The starting design is a nanobody against Ficolin-1-like from Diabrotica virgifera virgifera, and it sits on a patch made mostly of loops. All structures and binding effects here, however plausible, are computed rather than measured.

Target sequence: MQTRGGGWTVVQRRIDGSVDFYRDRREYKFGFGDLNGEHWLGLENLYHLTAFKDNQLLVELVDKDGIIAYALYNSFAIGSELEDYYLNTLKGYSGDAGDSLTYHLGQKFTTKDLDLDQYSGNCAELELGAWWYNACYQSNLNGKFRNMFRTEAYSDKGINWFSFRNDKYFLSQTRMLVRPKF

Starting nanobody: QVQLVESGGGSVQAGGSLRLSCAASGQTSSIVYMGWFRQAPGKEREGVAALNVRTGFTYYADSVKGRFTVSLDNAKNTVYLQMNSLKPEDTALYYCAAEVTDRDSSSDVPVWKYWGQGTQVTVSA

Predicted starting complex, target first:
């Protein structure tokens, strides 16, 4: 992986809608998808990557026009399973995508079958995804991929990062990448 | 103001091939996606294949994956649908459609805004 230097581990990739990301807690814990395509690494793996060594997080976003934007966080970690994989550490933002993840700092990871957010309902059910939801989000990268063949206008929220585009947008590609700072 | 003109429809026996063309004219620089839809008699219109003209990524309905290929000739603003291993179930009126950029719209919702008049494909057993 050579974006902004080498050594990156892919945590999440959205490209073509081939993998359903509206998954339960067990699947988000262990990971799912295709390592050569769309996938989620797994919260347990992400915890072990980030818990014992300082890591950067790079978020790569591509809009439907092919415009690429980045959000880089110099320090990123999540909590253990016993801590509900909460967004533990997020420091040192830079990049041209804007910061749509700090809103989520300190939040536990919510899935459709385990509601740990700050909203009276389940944000994962409302937003058709899984994330460190608050009430509910400024970013939703595990959201629903655009249905390319739906011809009616629709109001479903998709894969978005509010500061780059608004919360009604369907980003065409995303990647989440982690790397030890050393 | 985009106009779409399809061509290449016709009749073929099962197992055969056809190639559809869709030429775009007008404000073609605004186009982000071009795609193919089809409608069989008594059925709802369904998506077949689409292509992001800016990134080159392609999308296919499950029923046509491995058999159909969508491609673009940028110089001619023309998208093609190569249909191989045709089945009677592929019989339909095939429409070309285009989505234009709407990044700054308050209704940021995907919309296939422009449509051709369709070209008939008939696959006999």
């Amino acid at each position: 992986m050579q974006t902004r230097g080498g050594g990156w581990t892919v945590v999440q990739r959205r490209i073509d809608g081939s993998v359903d990301f509206y998954r339960d807690r067990r699947e988000y814990k262990f990971g799912f998808g295709d390592l050569n395509g769309e996938h989620w690494l797994g919260l347990e793996n992400l915890y072990h990557l980030t818990a014992f060594k300082d890591n950067q997080l790079l978020v790569e976003l591509v809009d439907k026009d092919g415009i690429i934007a980045y959000a880089l966080y110099n320090s990123f970690a999540i909590g253990s399973e016993l801590e509900d994989y909460y967004l533990n550490t997020l420091k040192g933002y830079s990049g041209d995508a804007g910061d749509s993840l700090t809103y989520h700092l300190g939040q536990k990871f919510t899935t459709k079958d385990l509601d740990l957010d700050q909203y009276s309902g389940n944000c994962a059910e409302l937003e058709l995804g899984a994330w460190w939801y608050n009430a509910c989000y400024q970013s939703n990268l595990n959201g629903k991929f655009r249905n390319m063949f739906r011809t009616e206008a629709y109001s479903d929220k998709g894969i978005n990062w509010f500061s780059f585009r608004n919360d009604k947008y369907f980003l065409s590609q995303t990647r989440m990448l982690v790397r030890p700072k050393f | 103001q985009v106009q779409l003109v399809e061509s290449g429809g016709g009749s073929v026996q099962a197992g055969g091939s056809l190639r559809l063309s869709c030429a775009a004219s007008g404000q073609t620089s605004s186009i982000v996606y071009m795609g193919w839809f089809r409608q069989a008699p008594g059925k709802e219109r369904e998506g077949v294949a689409a292509l992001n003209v800016r990134t080159g990524f392609t999308y296919y309905a499950d029923s046509v994956k491995g058999r159909f290929t969508v491609s673009l000739d940028n110089a001619k603003n023309t998208v093609y649908l190569q249909m191989n291993s045709l089945k009677p179930e592929d019989t339909a009126l095939y429409y070309c459609a285009a989505e234009v950029t709407d990044r700054d719209s308050s209704s940021d919702v995907p919309v296939w805004k422009y449509w051709g008049q369709g070209t008939q494909v008939t696959v006999s057993a």

Numbering runs sequentially along each chain, not by an antibody scheme, and residues are the binder's unless marked as the target's. CDR3 lays V109, P110 and V111 around target A153 and Y154, while its E99 forms salt bridges with target K64 and R146. In CDR2, R54 pairs with target D65 and Y59 rests on target M148. Framework residues F37 and W115 meet target T151.

## Trial 1: S105Y, D108N, V109T, V111P

S105 has no steady partner, D108 grazes target K168, and both valines touch target A153, with V109 also reaching target Y154. Predicted affinity is higher, and this variant becomes the template, the design on which further swaps are made.

Y105 now lies against target R165 and Y169, hydrogen bonding to the arginine and, through its backbone, to target N166. P111 meets target T151 and E152, while N108 and T109 only brush target A153. The tyrosine's new foothold is a plausible cause, though no swap is isolated.

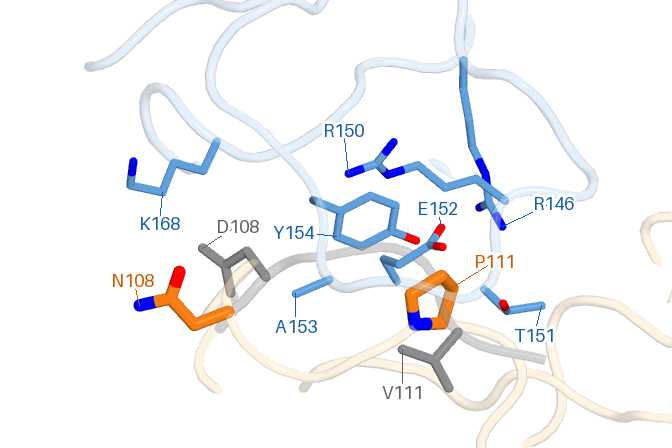
V111P and D108N near target T151, E152, A153 and K168, with old side chains gray, new ones orange and target residues blue. These views use one predicted model apiece and draw its polar contacts as dashes; some don't hold up in repeat predictions, and the text doesn't count them.

## Trial 2: Y59W

Y59, in CDR2, rests on target M148. With tryptophan there, predicted binding is stronger, and the swap joins the template.

W59 keeps that contact, reaches target D16 and hydrogen bonds to its backbone. The larger ring, with its NH donor, probably bridges the two target loops better. Nearby contacts rearrange too: R54 trades its salt bridge with target D65 for a bond to that residue's backbone.

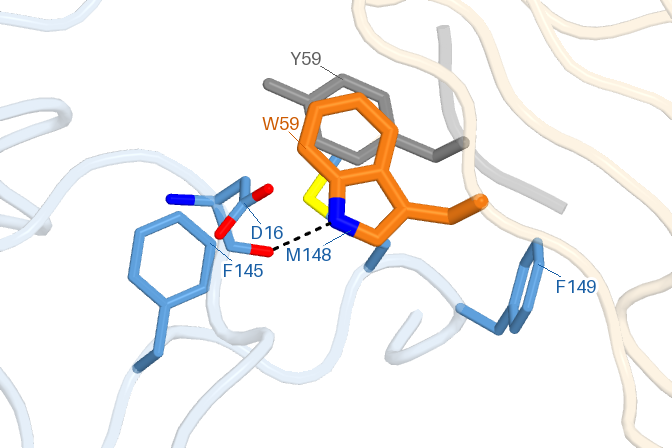
Y59W among target D16, F145, M148 and F149.

## Trial 3: V32L, T55S

V32 in CDR1 leans on target K64, and T55 in CDR2 skims target Q173. Predicted affinity is about the same, so the template stays.

L32 still leans on the lysine, and S55 has no lasting contact. These conservative swaps seem to offer the target nothing new.

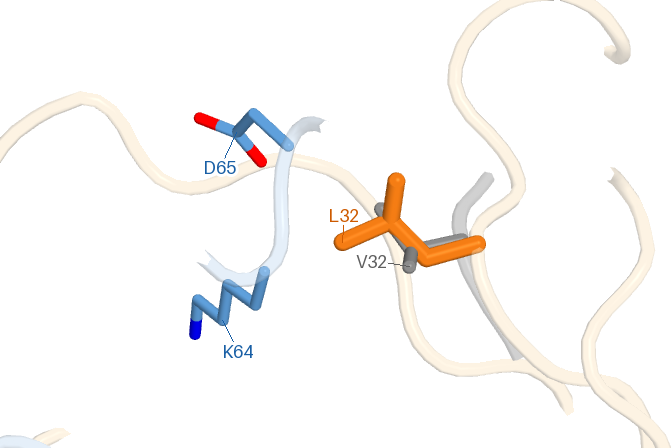
V32L beside target K64 and D65.

## Trial 4: E99L

E99, early in CDR3, pairs with target K64 and R146. The leucine variant is far less likely to bind, by the model, and is dropped.

No reliable bound arrangement emerges. Leucine cannot form salt bridges, so it probably leaves two positive side chains at the interface without their countercharge.

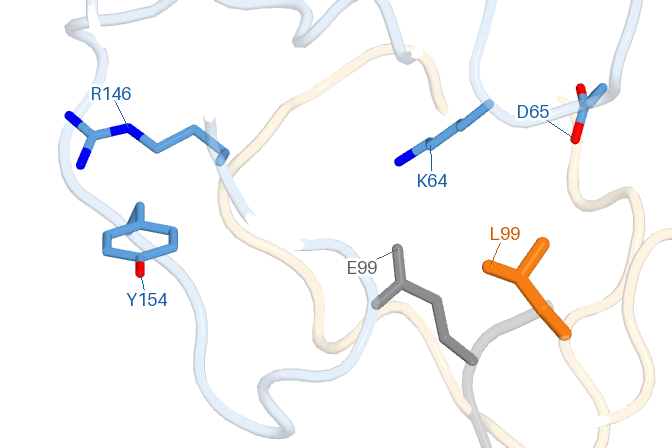
E99L with target K64, D65, R146 and Y154.

## Trial 5: T101Q, D102E

In CDR3, T101 sits against target D65, and D102 lightly touches target K64, D65 and Y169. Predicted binding is essentially unchanged, and neither swap is kept.

Q101 stays against target D65, and E102 remains marginal. Longer polar side chains apparently fit here without finding anything more to grip.

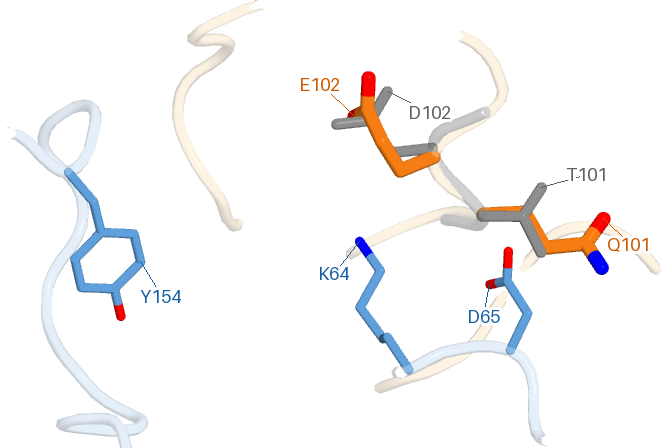
D102E and T101Q near target K64, D65 and Y154.

## Trial 6: E99W

Tryptophan replaces the glutamate that bridges target K64 and R146. Predicted affinity is far lower, and the template keeps E99.

W99 lies against target K64 and M148, but the salt bridges are gone, and W59 loses its bond to target D16. Taken with the leucine result, this suggests that hydrophobic bulk cannot stand in for negative charge here.

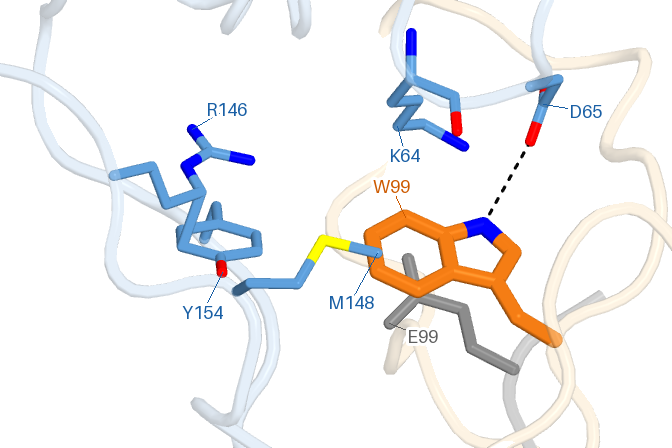
E99W among target K64, D65, R146 and M148.

## Trial 7: E99Q, Y105E, S106F, W112L

Within CDR3, E99 pairs with target K64 and R146, Y105 engages target R165, N166 and Y169, and S106 is free. W112 touches target M148 and bonds to its backbone. Predicted binding is far weaker, and the template stands.

The variant cannot be placed with confidence. Losing a charge and two aromatic contacts at once could account for that, but the blame cannot be divided.

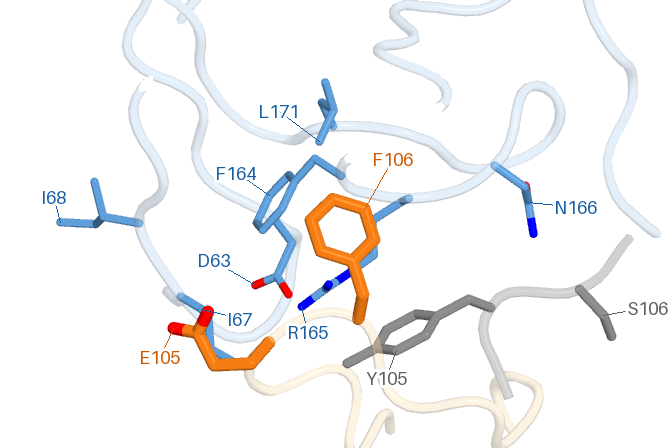
S106F and Y105E, laid onto the template's pose, near target D63, F164, R165 and N166.

## Trial 8: S106Y

S106 follows Y105 in CDR3 and makes no steady contact with the target. By the model, this single swap leaves the nanobody much less likely to bind, so serine stays.

Y106 only grazes target N166. Elsewhere, packing is lost between F57 and target I15, W59 and target D16, and S107 and target K168, while W59 gains target F149. Tyrosine may disturb how the binder seats, but its own contacts do not explain so large a drop.

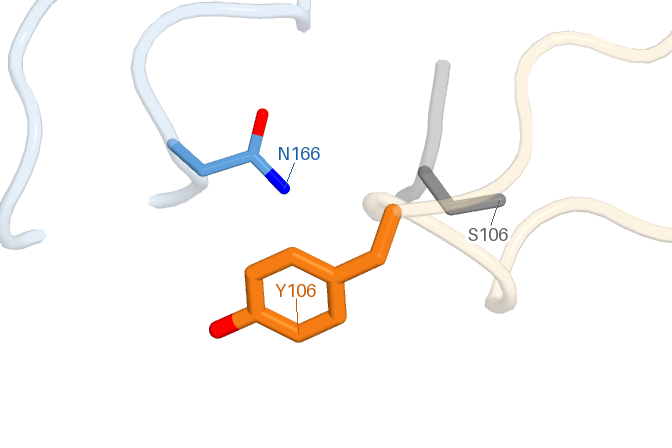
S106Y beside target N166.

## Trial 9: F57T, T101S

F57 in CDR2 rests on target I15, and T101 on target D65. The pair gives higher predicted affinity, and both swaps enter the template.

S101 hydrogen bonds to target D65, while T57 just skims target D16. A small hydroxyl side chain may approach the carboxylate more easily, though removing the phenylalanine could matter as well.

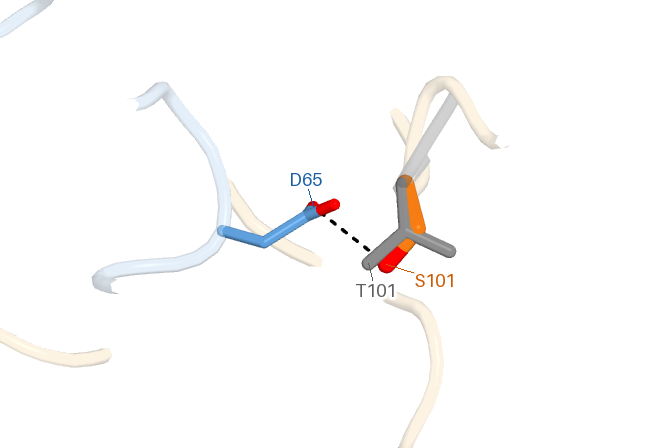
T101S beside target D65.

## Trial 10: S101Y, D102Y, N108F, P111I

S101 bonds to target D65, and P111 sits on target T151 and E152. D102 brushes target K64 and D65, as N108 does target A153. Predicted binding is weaker, and the swaps are discarded.

Y101 touches target D65 without the hydrogen bond, Y102 and F108 find little or nothing, and I111 adds target R150. S107 also loses its bonds to the backbone of target Y154. The added bulk seems a poor trade for polar contacts.

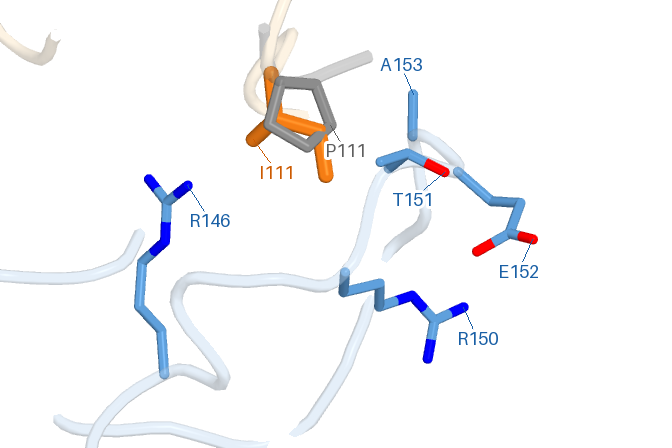
P111I against target R150, T151 and E152.

## Trial 11: S101L, Y105D

These swaps replace the serine bonded to target D65 and the tyrosine lying on target R165 and Y169. Predicted affinity comes out lower, leaving the template as it is.

L101 touches the aspartate but has no hydroxyl to offer it. D105 merely brushes target N166 and K168, forming no salt bridge, although R103 gains one with target D63. Either the lost hydrogen bond or the lost ring could be responsible.

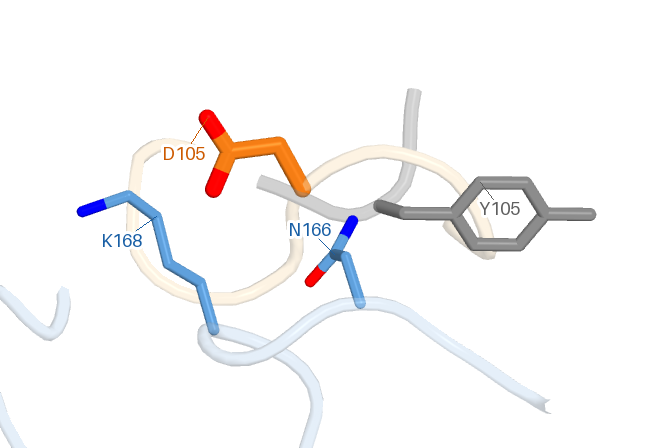
Y105D near target N166 and K168, with the template laid onto the new pose.

## Trial 12: A50I, W59M, S101Y, Y105E

In CDR2, A50 touches target F149, and W59 spans target D16, F145 and M148. S101 bonds to target D65, and Y105 covers target R165 and Y169. This combination is far less likely to bind, by the model, and is set aside.

The binder shifts. I50 adds target M148 and Y101 moves to target K64 and Y169, but M59 lacks the bond to target D16, E105 has no steady partner, and E99 loses target K64. The swaps probably unseat several anchors together.

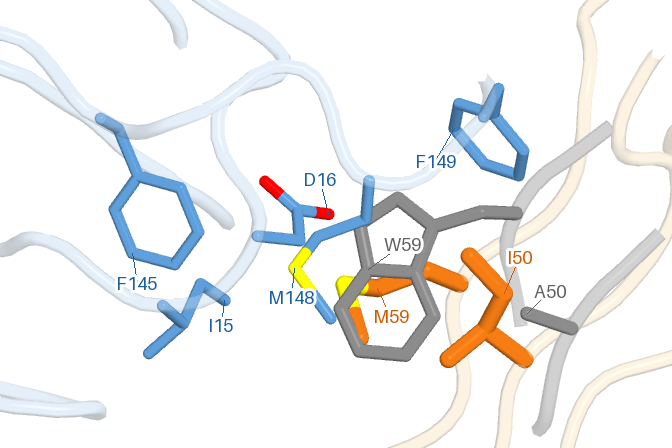
W59M and A50I near target D16, F145, M148 and F149.

## Trial 13: S101G, Y105I, S107I, P111N

Along CDR3, S101 holds target D65, Y105 meets target R165 and Y169, S107 engages target Y154 and K168, and P111 touches target T151 and E152. Predicted binding is much weaker, and nothing is carried forward.

No convincing pose results. Besides replacing contacting side chains, adding a glycine and removing a proline may loosen the loop.

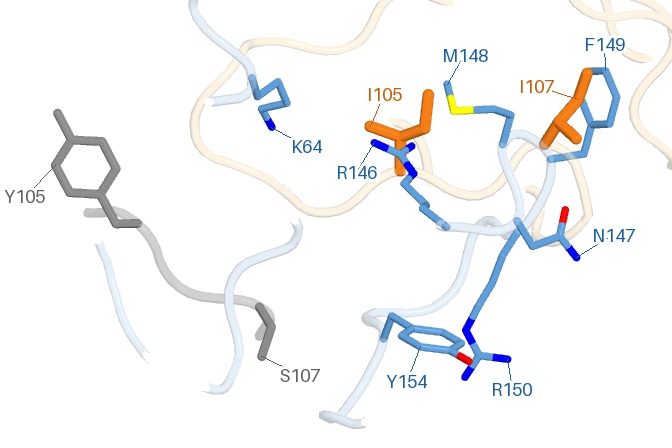
Y105I and S107I, laid onto the template's pose, with target K64, R146, M148 and Y154.

## Trial 14: W59V, S107Y

W59 bonds to the backbone of target D16 and covers target F145 and M148. S107 bonds to the backbone of target Y154 and touches target K168. With both replaced, predicted affinity is lower, and the template is retained.

V59 reaches only target M148 and F149, and Y107 has no stable contact. Valine is probably too short to bridge the loops, and tyrosine may be too large for the serine's place.

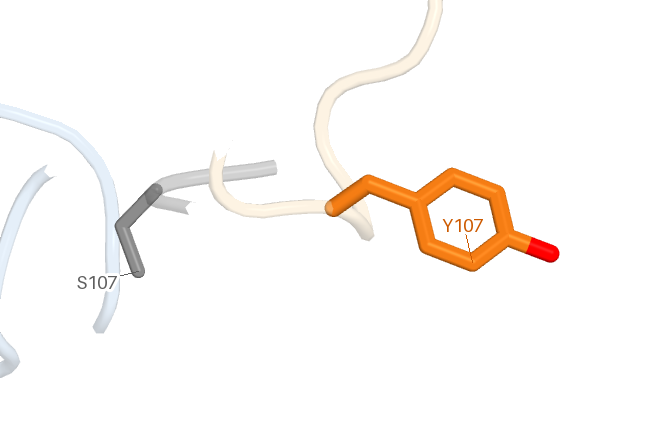
S107Y, with the template laid onto the new pose and no target residue close enough to draw.

## Trial 15: R54Y, W59R, Y105L, P111G

R54 and W59 bond to the backbones of target D65 and D16, respectively. Y105 rests on target R165 and Y169, and P111 on target T151 and E152. Predicted affinity is far lower, so the template holds.

There is no dependable pose to inspect. Altering anchors in CDR2 and CDR3 together probably leaves too little to orient the binder.

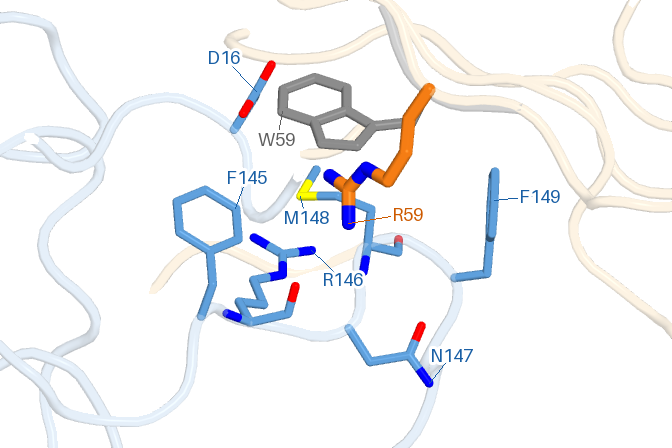
W59R, laid onto the template's pose, near target D16, F145, R146 and M148.

## Trial 16: N52S, R103D, S106H, P110S

In the template, N52 in CDR2 and R103 and S106 in CDR3 have no steady partners, and P110 skims target T151 and A153. The variant is more likely to bind, by the model, and all four swaps are kept.

S110 grazes target T151, and the other three remain free. V32 gains target D65, while S107 gives up its bonds to target Y154, so those appear dispensable. The contacts do not explain the gain, which may involve charge or loop shape. Histidine is accepted at 106 in this company, so the tyrosine result is no general rule against rings.

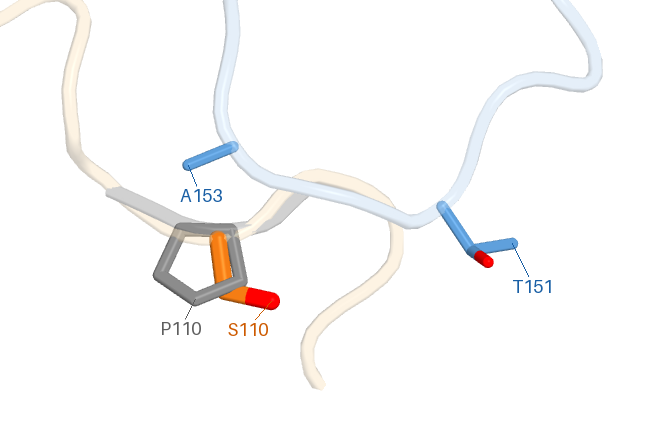
P110S near target T151 and A153.

## The final design

The variant from trial 16 is the best overall, with predicted binding far stronger than at the start and a confidently modelled interface. It carries N52S, F57T, Y59W, T101S, R103D, S105Y, S106H, D108N, V109T, P110S and V111P.

Final sequence: QVQLVESGGGSVQAGGSLRLSCAASGQTSSIVYMGWFRQAPGKEREGVAALSVRTGTTWYADSVKGRFTVSLDNAKNTVYLQMNSLKPEDTALYYCAAEVSDDDYHSNTSPWKYWGQGTQVTVSA

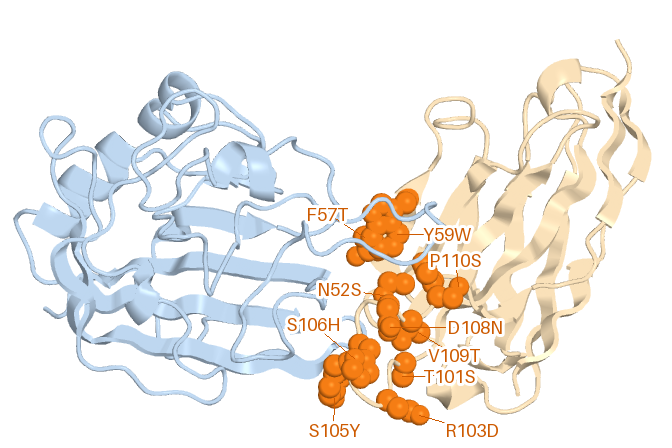
The whole final complex, with the target pale blue, the binder pale orange and side chains that differ from the start as orange spheres.

## What this target wants

The predictions most clearly favor glutamate at 99, to pair with target K64 and R146, and tryptophan at 59, to span target D16, F145 and M148. Single swaps support both.

On the weaker evidence of combined swaps, they favor tyrosine at 105 against target R165 and Y169, serine at 101 for target D65, a small polar residue at 107, and proline at 111 against target T151 and E152. R54 and W112 supply further bonds to the target's backbone. Y33, F37 and W115 provide aromatic packing, though they go untested.

The predictions disfavor hydrophobic residues at 99, tyrosine at 106, and combinations that strip the rings from 59 or 105. Extra bulk seems to help where it reaches a partner while preserving the polar anchors, and even positions without steady contacts deserve care.